# Side-chain swaps in a minibinder against a plant stress-response A/B barrel protein

Target, a stress-response A/B barrel domain-containing protein from land plants (possibly a single domain of it): MAQENPKSVLKHVLLARFKPEISEEEVASLIAGYEALPQSIEAMKGFEWGTDVSVENLHQDFTHVFTSTFESPEGRDAYLVHPAHTAYANKLLPALDKVIVLDFHPKVVCHRS

Starting minibinder, 92 residues: GFSEEYQELIEAFAEVIKENKGDEDKLVKSVLEVMEEFSDLGDDIVAFFARAAIAAYFFGLDDAYFEFYIENHPDDPEEMREQFEEFKEKVQ

The site is a largely helical stretch of the target from Asp77 to Pro94, together with Val99 on a strand. It mixes nonpolar side chains, such as Leu80, Val81, Pro83 and Leu93, with polar ones, such as Thr86 and Asn90. The binder faces it with helices 2, 3 and 4.

All structures and binding effects here are computed, not measured, and may be mistaken. Each trial edits the current lead, initially the starting design, and is compared with it. Swapped residues are always the binder's, and the residues they touch are the target's.

## Trial 1: E24P/L27M/A47I/I54V

Glu24 and Leu27 in helix 2 both rest on the target's Pro83. In helix 3, Ala47 makes no lasting contact, while Ile54 touches Val81, Pro83 and Thr86. The variant ranks higher and becomes the current lead.

Pro24 and Met27 leave Pro83, which the binder's Val28 now meets. Ile47 grazes Asp77 and Leu80, and Val54 keeps Val81 and Pro83. A smaller residue at 54 may let the helices settle closer, but no single swap can be credited.

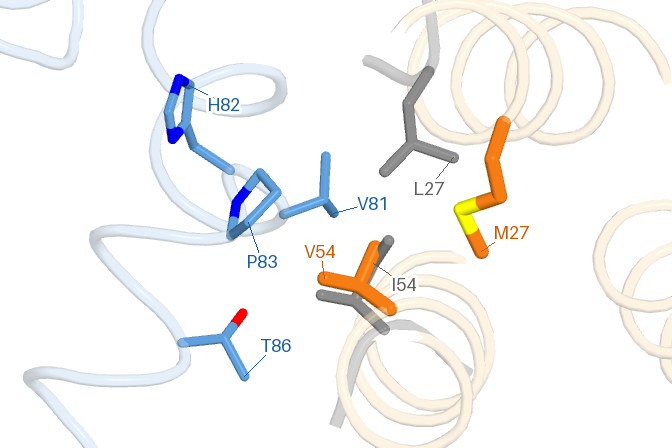
I54V and L27M near target Val81, His82, Pro83 and Thr86, with old side chains gray, new ones orange and target residues blue. Each close-up shows one of several predicted models, with close polar atoms joined by dashes; the text follows the consensus of the predictions, so the two can differ.

## Trial 2: L32F/R51V

Leu32 in helix 2 lies against Ala78, and Arg51 in helix 3 brushes Leu80, Val81 and His85. Together the swaps are predicted to weaken binding.

Phe32 adds Val81, while Val51 only skims Leu80, Val81 and Thr86. The contacts do not explain the loss, though a rigid ring may fit poorly at 32.

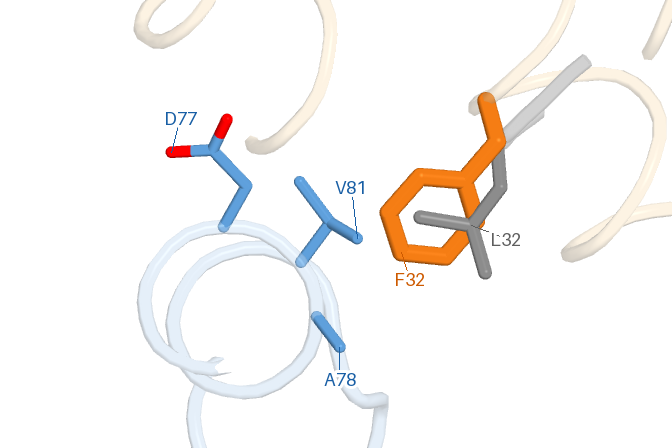
L32F beside target Asp77, Ala78 and Val81.

## Trial 3: V28E/V54S/A55T/D62H

Val28 touches Pro83, Val54 covers Val81 and Pro83, and Ala55 grazes Thr86. Asp62, in a loop, has no stable partner. This design ranks far lower.

It cannot be placed reliably on the target. Putting a charge and a hydroxyl where two valines met a nonpolar surface is a plausible cause.

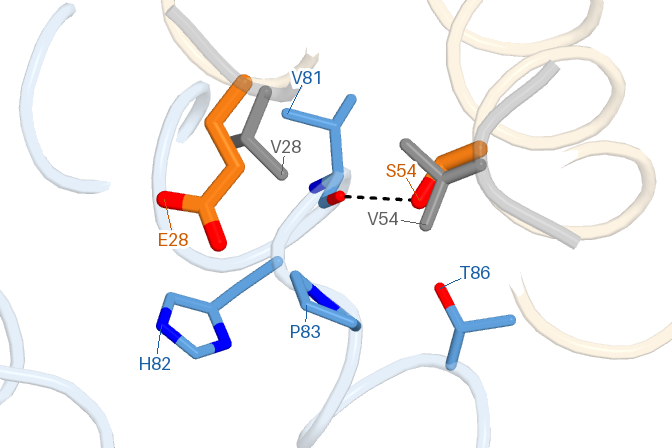
V54S and V28E near target Val81, His82, Pro83 and Thr86.

## Trial 4: R51Q/F59N

Arg51 lightly touches Leu80, Val81 and His85, and Phe59 in helix 3 spans Pro83, Thr86 and Ala87. The ranking is essentially unchanged, so the current lead stays.

Gln51 hydrogen-bonds to the backbone of Leu80, and the binder's Asp62 bonds to Asn90, but Asn59 retains only Ala87. The new bonds may offset the lost packing.

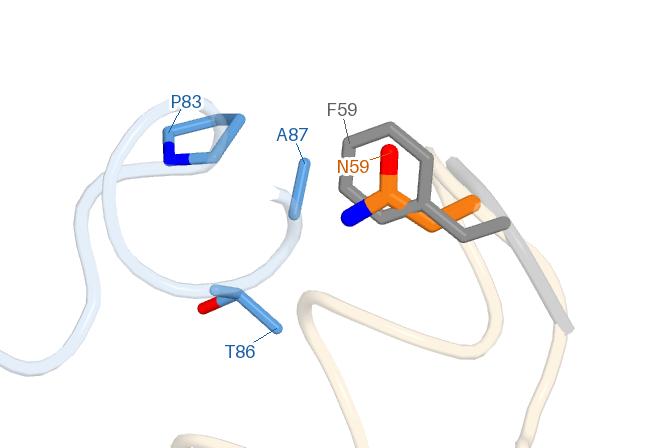
F59N beside target Pro83, Thr86 and Ala87.

## Trial 5: F58Y/F59N

Phe58 in helix 3 sits on Pro83, and Phe59 covers Pro83, Thr86 and Ala87. Predicted binding weakens.

Tyr58 keeps Pro83, while Asn59 again holds only Ala87. The lost packing may now go uncompensated without Gln51, or the tyrosine hydroxyl may carry its own cost.

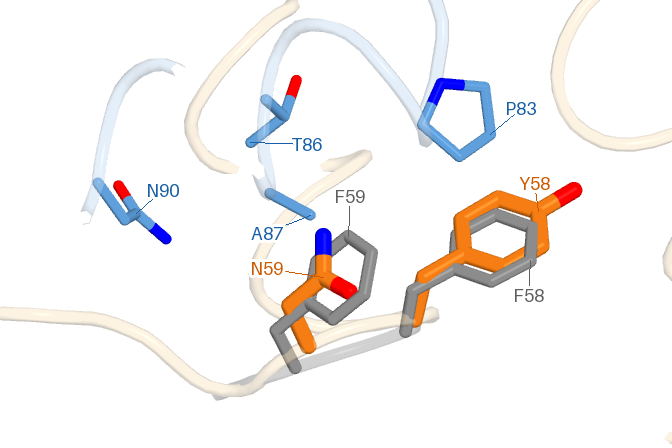
F59N and F58Y near target Pro83, Thr86, Ala87 and Asn90.

## Trial 6: A14L/R51Q/V54T/A55I

Ala14 in helix 1 lies outside the interface. Arg51 skims Leu80, Val81 and His85, Val54 meets Val81 and Pro83, and Ala55 just reaches Thr86. The combination ranks lower.

Gln51 and Thr54 hydrogen-bond to the backbones of Leu80 and Val81, respectively, and Leu14 touches no target residue. Thr54 and Ile55 both meet Thr86, which the binder's Phe59 loses. The larger residue at 55 may be crowding its neighbors.

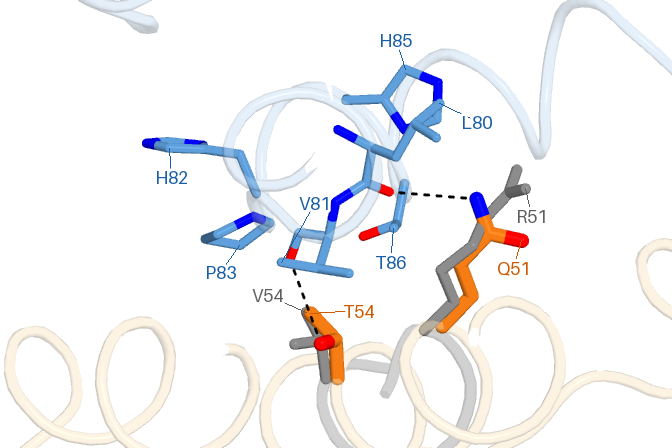
V54T and R51Q near target Leu80, Val81, Pro83 and Thr86.

## Trial 7: L32V/V54T

Leu32 contacts Ala78, and Val54 contacts Val81 and Pro83. The pair ranks level with the current lead and is not kept.

Val32 still reaches Ala78. Thr54 keeps Pro83 and bonds to the Val81 backbone. Threonine has nearly the shape of valine, which probably explains why it is tolerated.

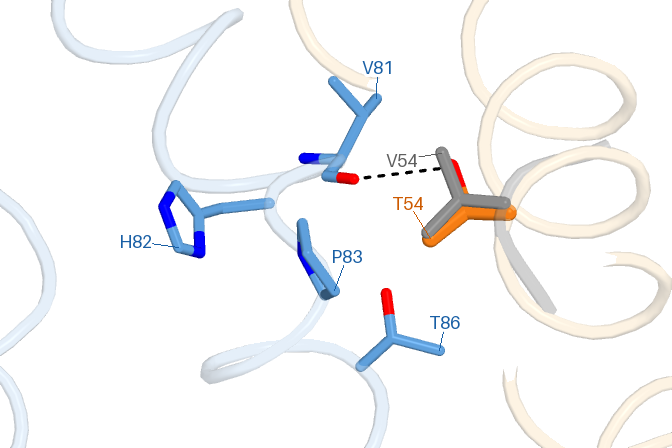
V54T beside target Val81, His82, Pro83 and Thr86.

## Trial 8: E36K/R51Q

Glu36 in helix 2 has no lasting target contact, and Arg51 still only brushes Leu80, Val81 and His85. These swaps are predicted to strengthen binding, and both enter the current lead.

Gln51 again bonds to the Leu80 backbone, and the binder's Val31 and Tyr65 pick up Val81 and Asn90, respectively. A neutral amide with a defined partner may suit this spot better than a long, loosely placed cation. Lys36 makes no contact, although its reversed charge could contribute.

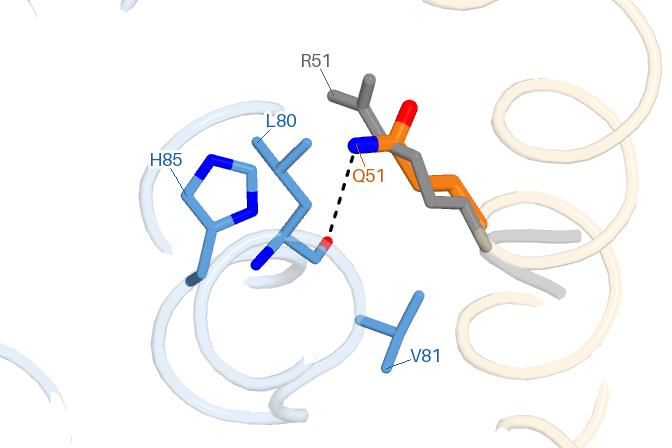
R51Q beside target Leu80, Val81 and His85.

## Trial 9: I47L/Y65H

Ile47 now rests on Leu80, and Tyr65 in helix 4 lies across Ala89, Asn90 and Leu93. Predicted binding hardly moves, and the current lead stands.

Leu47 preserves the Leu80 contact. His65 gives up Leu93 but hydrogen-bonds to Asn90, apparently an even trade.

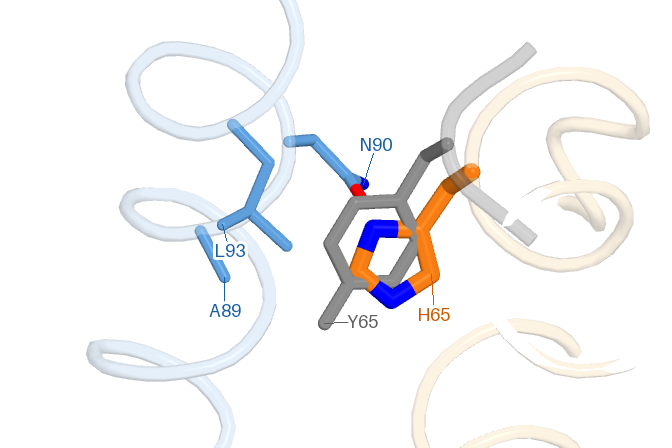
Y65H beside target Ala89, Asn90 and Leu93.

## Trial 10: D63Q/Y65M

Asp63, in the loop before helix 4, has no stable partner, while Tyr65 touches Ala89, Asn90 and Leu93. The design ranks higher and takes over as the current lead.

Gln63 lies against Asn90 and hydrogen-bonds to it. Met65 contacts Thr86, Ala89 and Asn90. The binder's backbone at both 64 and 65 also bonds to Asn90, and its Ala64 reaches Pro94. Flexible methionine may let this segment approach more closely than tyrosine does, but the two swaps are not separated here.

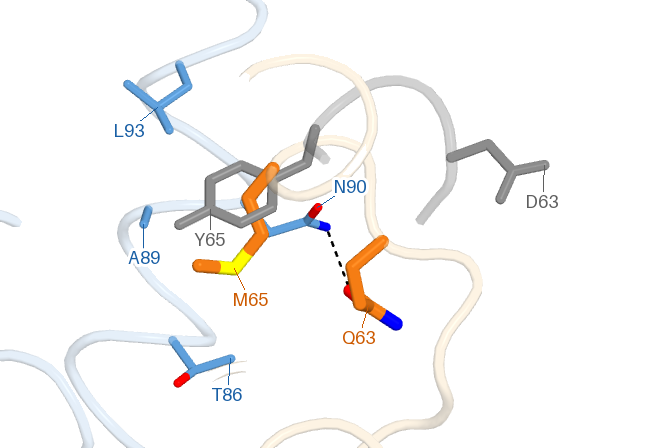
Y65M and D63Q near target Thr86, Ala89, Asn90 and Leu93.

## Trial 11: V28N/F58N

Val28 grazes Val81 and Pro83, and Phe58 leans on Pro83. The swaps are predicted to weaken binding greatly.

Asn28 bonds to the backbones of Ala78 and Val81, and Asn58 to that of Pro83. The binder shifts, however, and its Phe59 loses Pro83, Thr86 and Ala87. The added hydrogen bonds seem a poor exchange for that nonpolar packing.

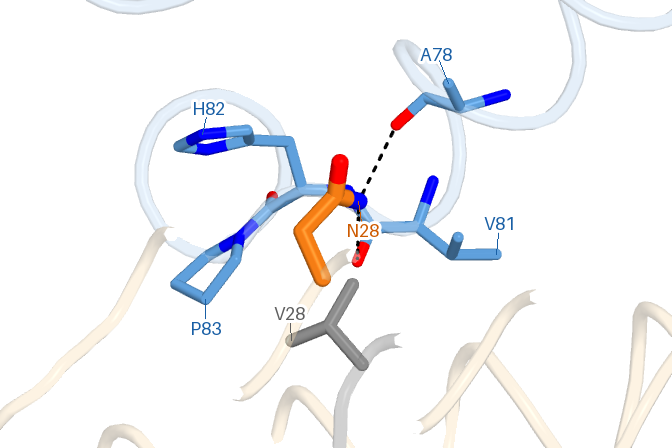
V28N near target Ala78, Val81, His82 and Pro83.

## Trial 12: D43H/L61D

Neither Asp43 in helix 3 nor Leu61 in the loop holds a target contact. The variant ranks about the same and is set aside.

His43 bonds to Asp77, and Asp61 stays unengaged. Elsewhere, the binder's Gln63 loses Asn90, so gains and losses may cancel.

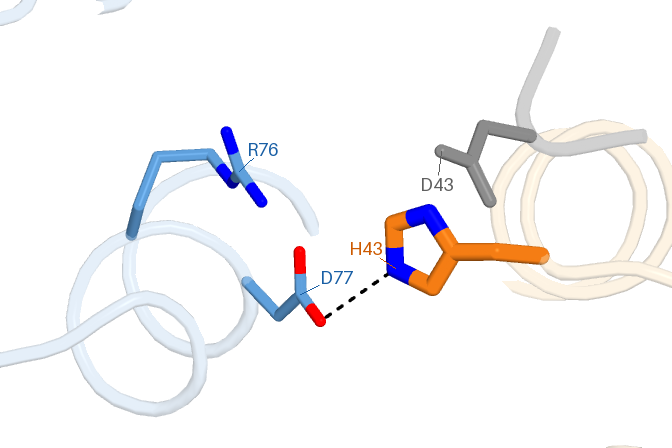
D43H near target Arg76 and Asp77.

## Trial 13: L32I/V54L

Leu32 now contacts Asp77, Ala78 and Val81, and Val54 sits against Val81 and Pro83. The ranking falls sharply.

No dependable binding arrangement emerges. Both swaps preserve nonpolar character, so shape is the likely problem. Leucine branches farther from the backbone than valine, threonine or isoleucine and may not fit at 54, though Ile32 could share the blame.

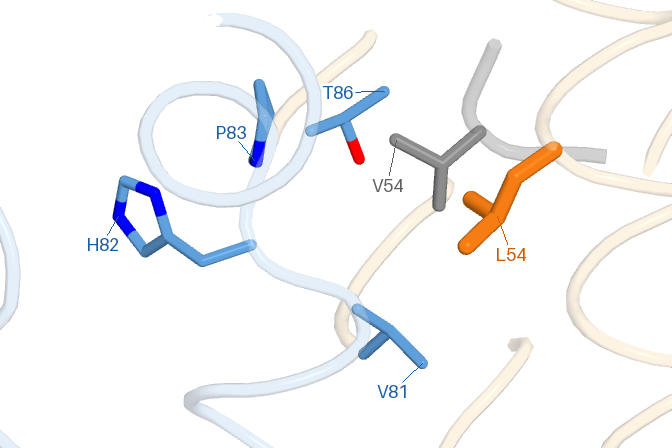
V54L, overlaid on the current lead's pose, near target Val81, His82, Pro83 and Thr86.

## Trial 14: Q51F/F58R/Q63H/A64E

Gln51 bonds to the Leu80 backbone, and Phe58 touches Pro83. Gln63 and the backbone of Ala64 bond to Asn90, with Ala64 also meeting Pro94. This set ranks much lower.

Phe51 reaches His85, Thr86 and Ala89 but cannot keep the hydrogen bond. Arg58 and His63 retain their partners, and Glu64 forms a salt bridge with the target's Lys19. The backbone bonds from 64 and 65 to Asn90 vanish, as does the contact between the binder's Phe59 and Pro83. These losses probably outweigh the salt bridge.

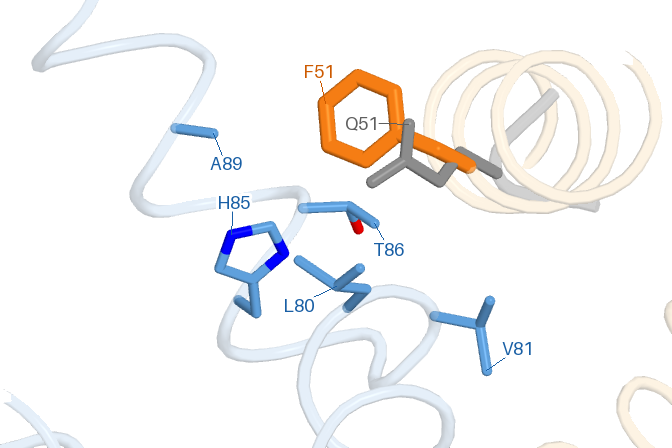
Q51F near target Leu80, Val81, His85, Thr86 and Ala89.

## Trial 15: A14L/F58V/F59V/Q63D

Ala14 makes no target contact. Phe58 meets Pro83, Phe59 spans Pro83, Thr86 and Ala87, and Gln63 bonds to Asn90. Predicted binding is little changed, and the current lead remains.

Both valines keep the phenylalanines' partners, suggesting that nonpolar character matters more here than an aromatic ring. Leu14 stays clear of the target, and Asp63 lets go of Asn90.

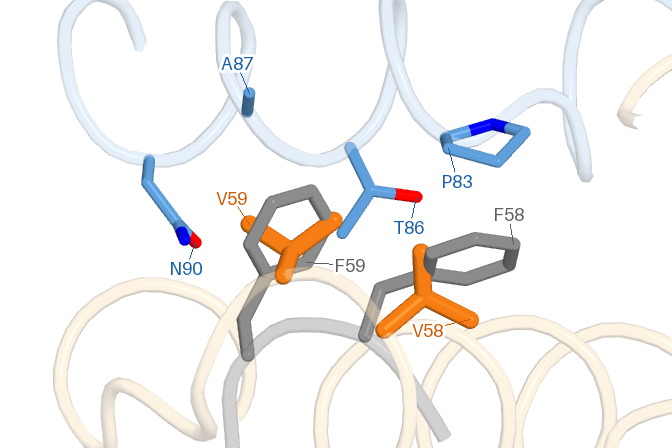
F59V and F58V near target Pro83, Thr86, Ala87 and Asn90.

## Trial 16: I47M/Q63D

Ile47 touches Leu80, and Gln63 engages Asn90. The result is a similar rank, so neither swap is carried forward.

Met47 spreads over Asp77, Leu80 and Val81, while Asp63 and the binder's Ala64 lack bonds to Asn90. Either the wider packing compensates or Gln63 contributes little, which would point to Met65 in trial 10.

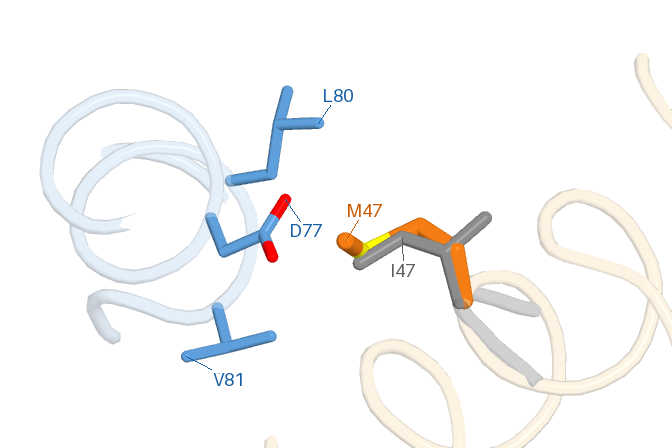
I47M beside target Asp77, Leu80 and Val81.

## Trial 17: A50R/F58Y

Ala50 in helix 3 just reaches Val81, and Phe58 rests on Pro83. Binding is predicted to weaken severely.

The binder finds no reliable placement. Arginine probably needs more room than there is beside Val81, although Tyr58 also appears in the lower-ranked trial 5.

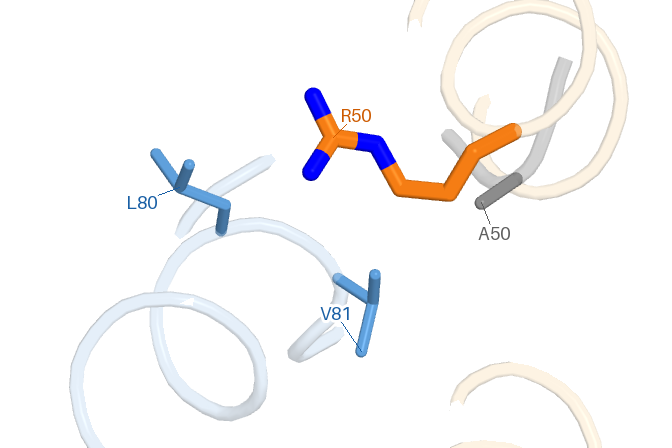
A50R near target Leu80 and Val81.

## Trial 18: V28R/A50Y

Val28 lightly contacts Val81 and Pro83, and Ala50 skims Val81. The variant ranks far below the current lead.

Its position on the target is uncertain. Two large side chains likely crowd Val81, a reminder that a light contact need not mean spare room.

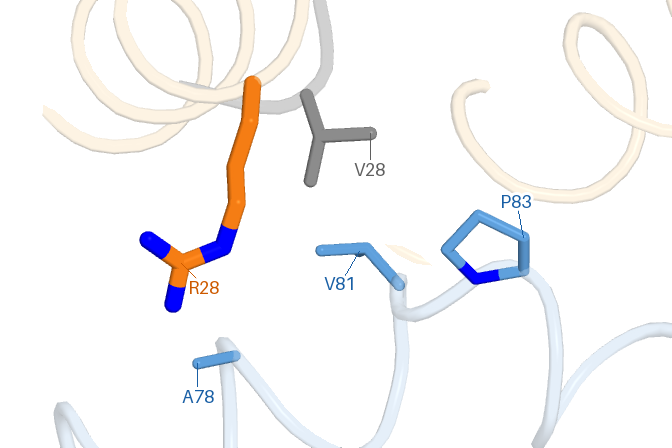
V28R, overlaid on the current lead's pose, near target Ala78, Val81 and Pro83.

## Trial 19: V28W/L32F

Val28 brushes Val81 and Pro83, and Leu32 covers Asp77, Ala78 and Val81. Predicted binding drops steeply.

No trustworthy complex is obtained. Rings on successive turns of helix 2 may hold it away from the target, which would fit the lower rank with Phe32 in trial 2.

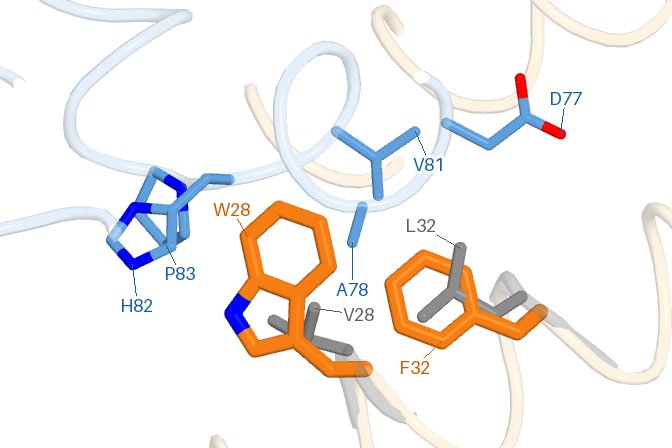
L32F and V28W, overlaid on the current lead's pose, near target Asp77, Ala78, Val81, His82 and Pro83.

## The final design and what the target favors

The best design comes from trial 10 and carries E24P/L27M/E36K/A47I/R51Q/I54V/D63Q/Y65M. It ranks far higher than the start, and its interface is predicted with confidence.

Final sequence: GFSEEYQELIEAFAEVIKENKGDPDKMVKSVLEVMKEFSDLGDDIVIFFAQAAVAAYFFGLDQAMFEFYIENHPDDPEEMREQFEEFKEKVQ

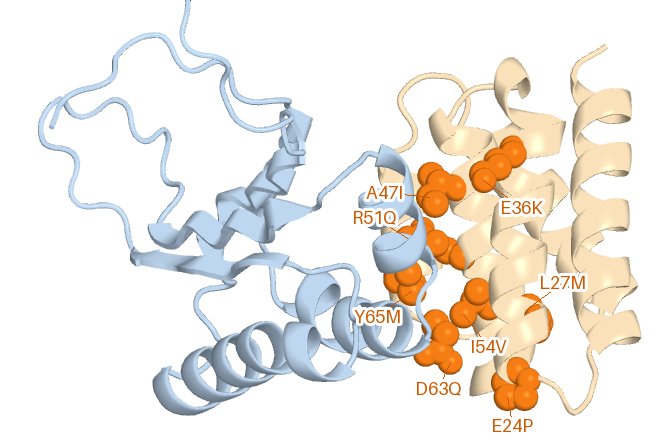
The whole final complex, with the target pale blue, the binder pale orange and side chains that differ from the start as orange spheres.

The predictions favor close nonpolar packing around the target's Leu80, Val81 and Pro83. The binder's Val31, Leu32 and Val54 surround Val81, and Ile47 covers Leu80, with leucine or methionine also tolerated there. Position 54 suits valine or the similarly shaped threonine. Positions 58 and 59 favor phenylalanine or valine over the target's Pro83, Thr86 and Ala87. In helix 4, the binder's Phe68 and Tyr69 cover Leu93, and Phe68 also reaches Val99, though neither is varied.

The favored polar contacts accompany this packing. The binder's Gln51 bonds to the Leu80 backbone, and with methionine at 65, the backbone at 64 and 65 engages Asn90. Gln63 joins in but appears replaceable.

The predictions argue against bulky or polar replacements for the binder's Val28, large residues at 50 and phenylalanine at 32. Serine or leucine at 54, larger residues at 55 and polar groups at 58 also appear only in lower-ranked designs. All were tried alongside other swaps, so each warning is an inference. Overall, the predictions favor preserving the snug nonpolar fit over adding hydrogen bonds or salt bridges at its expense.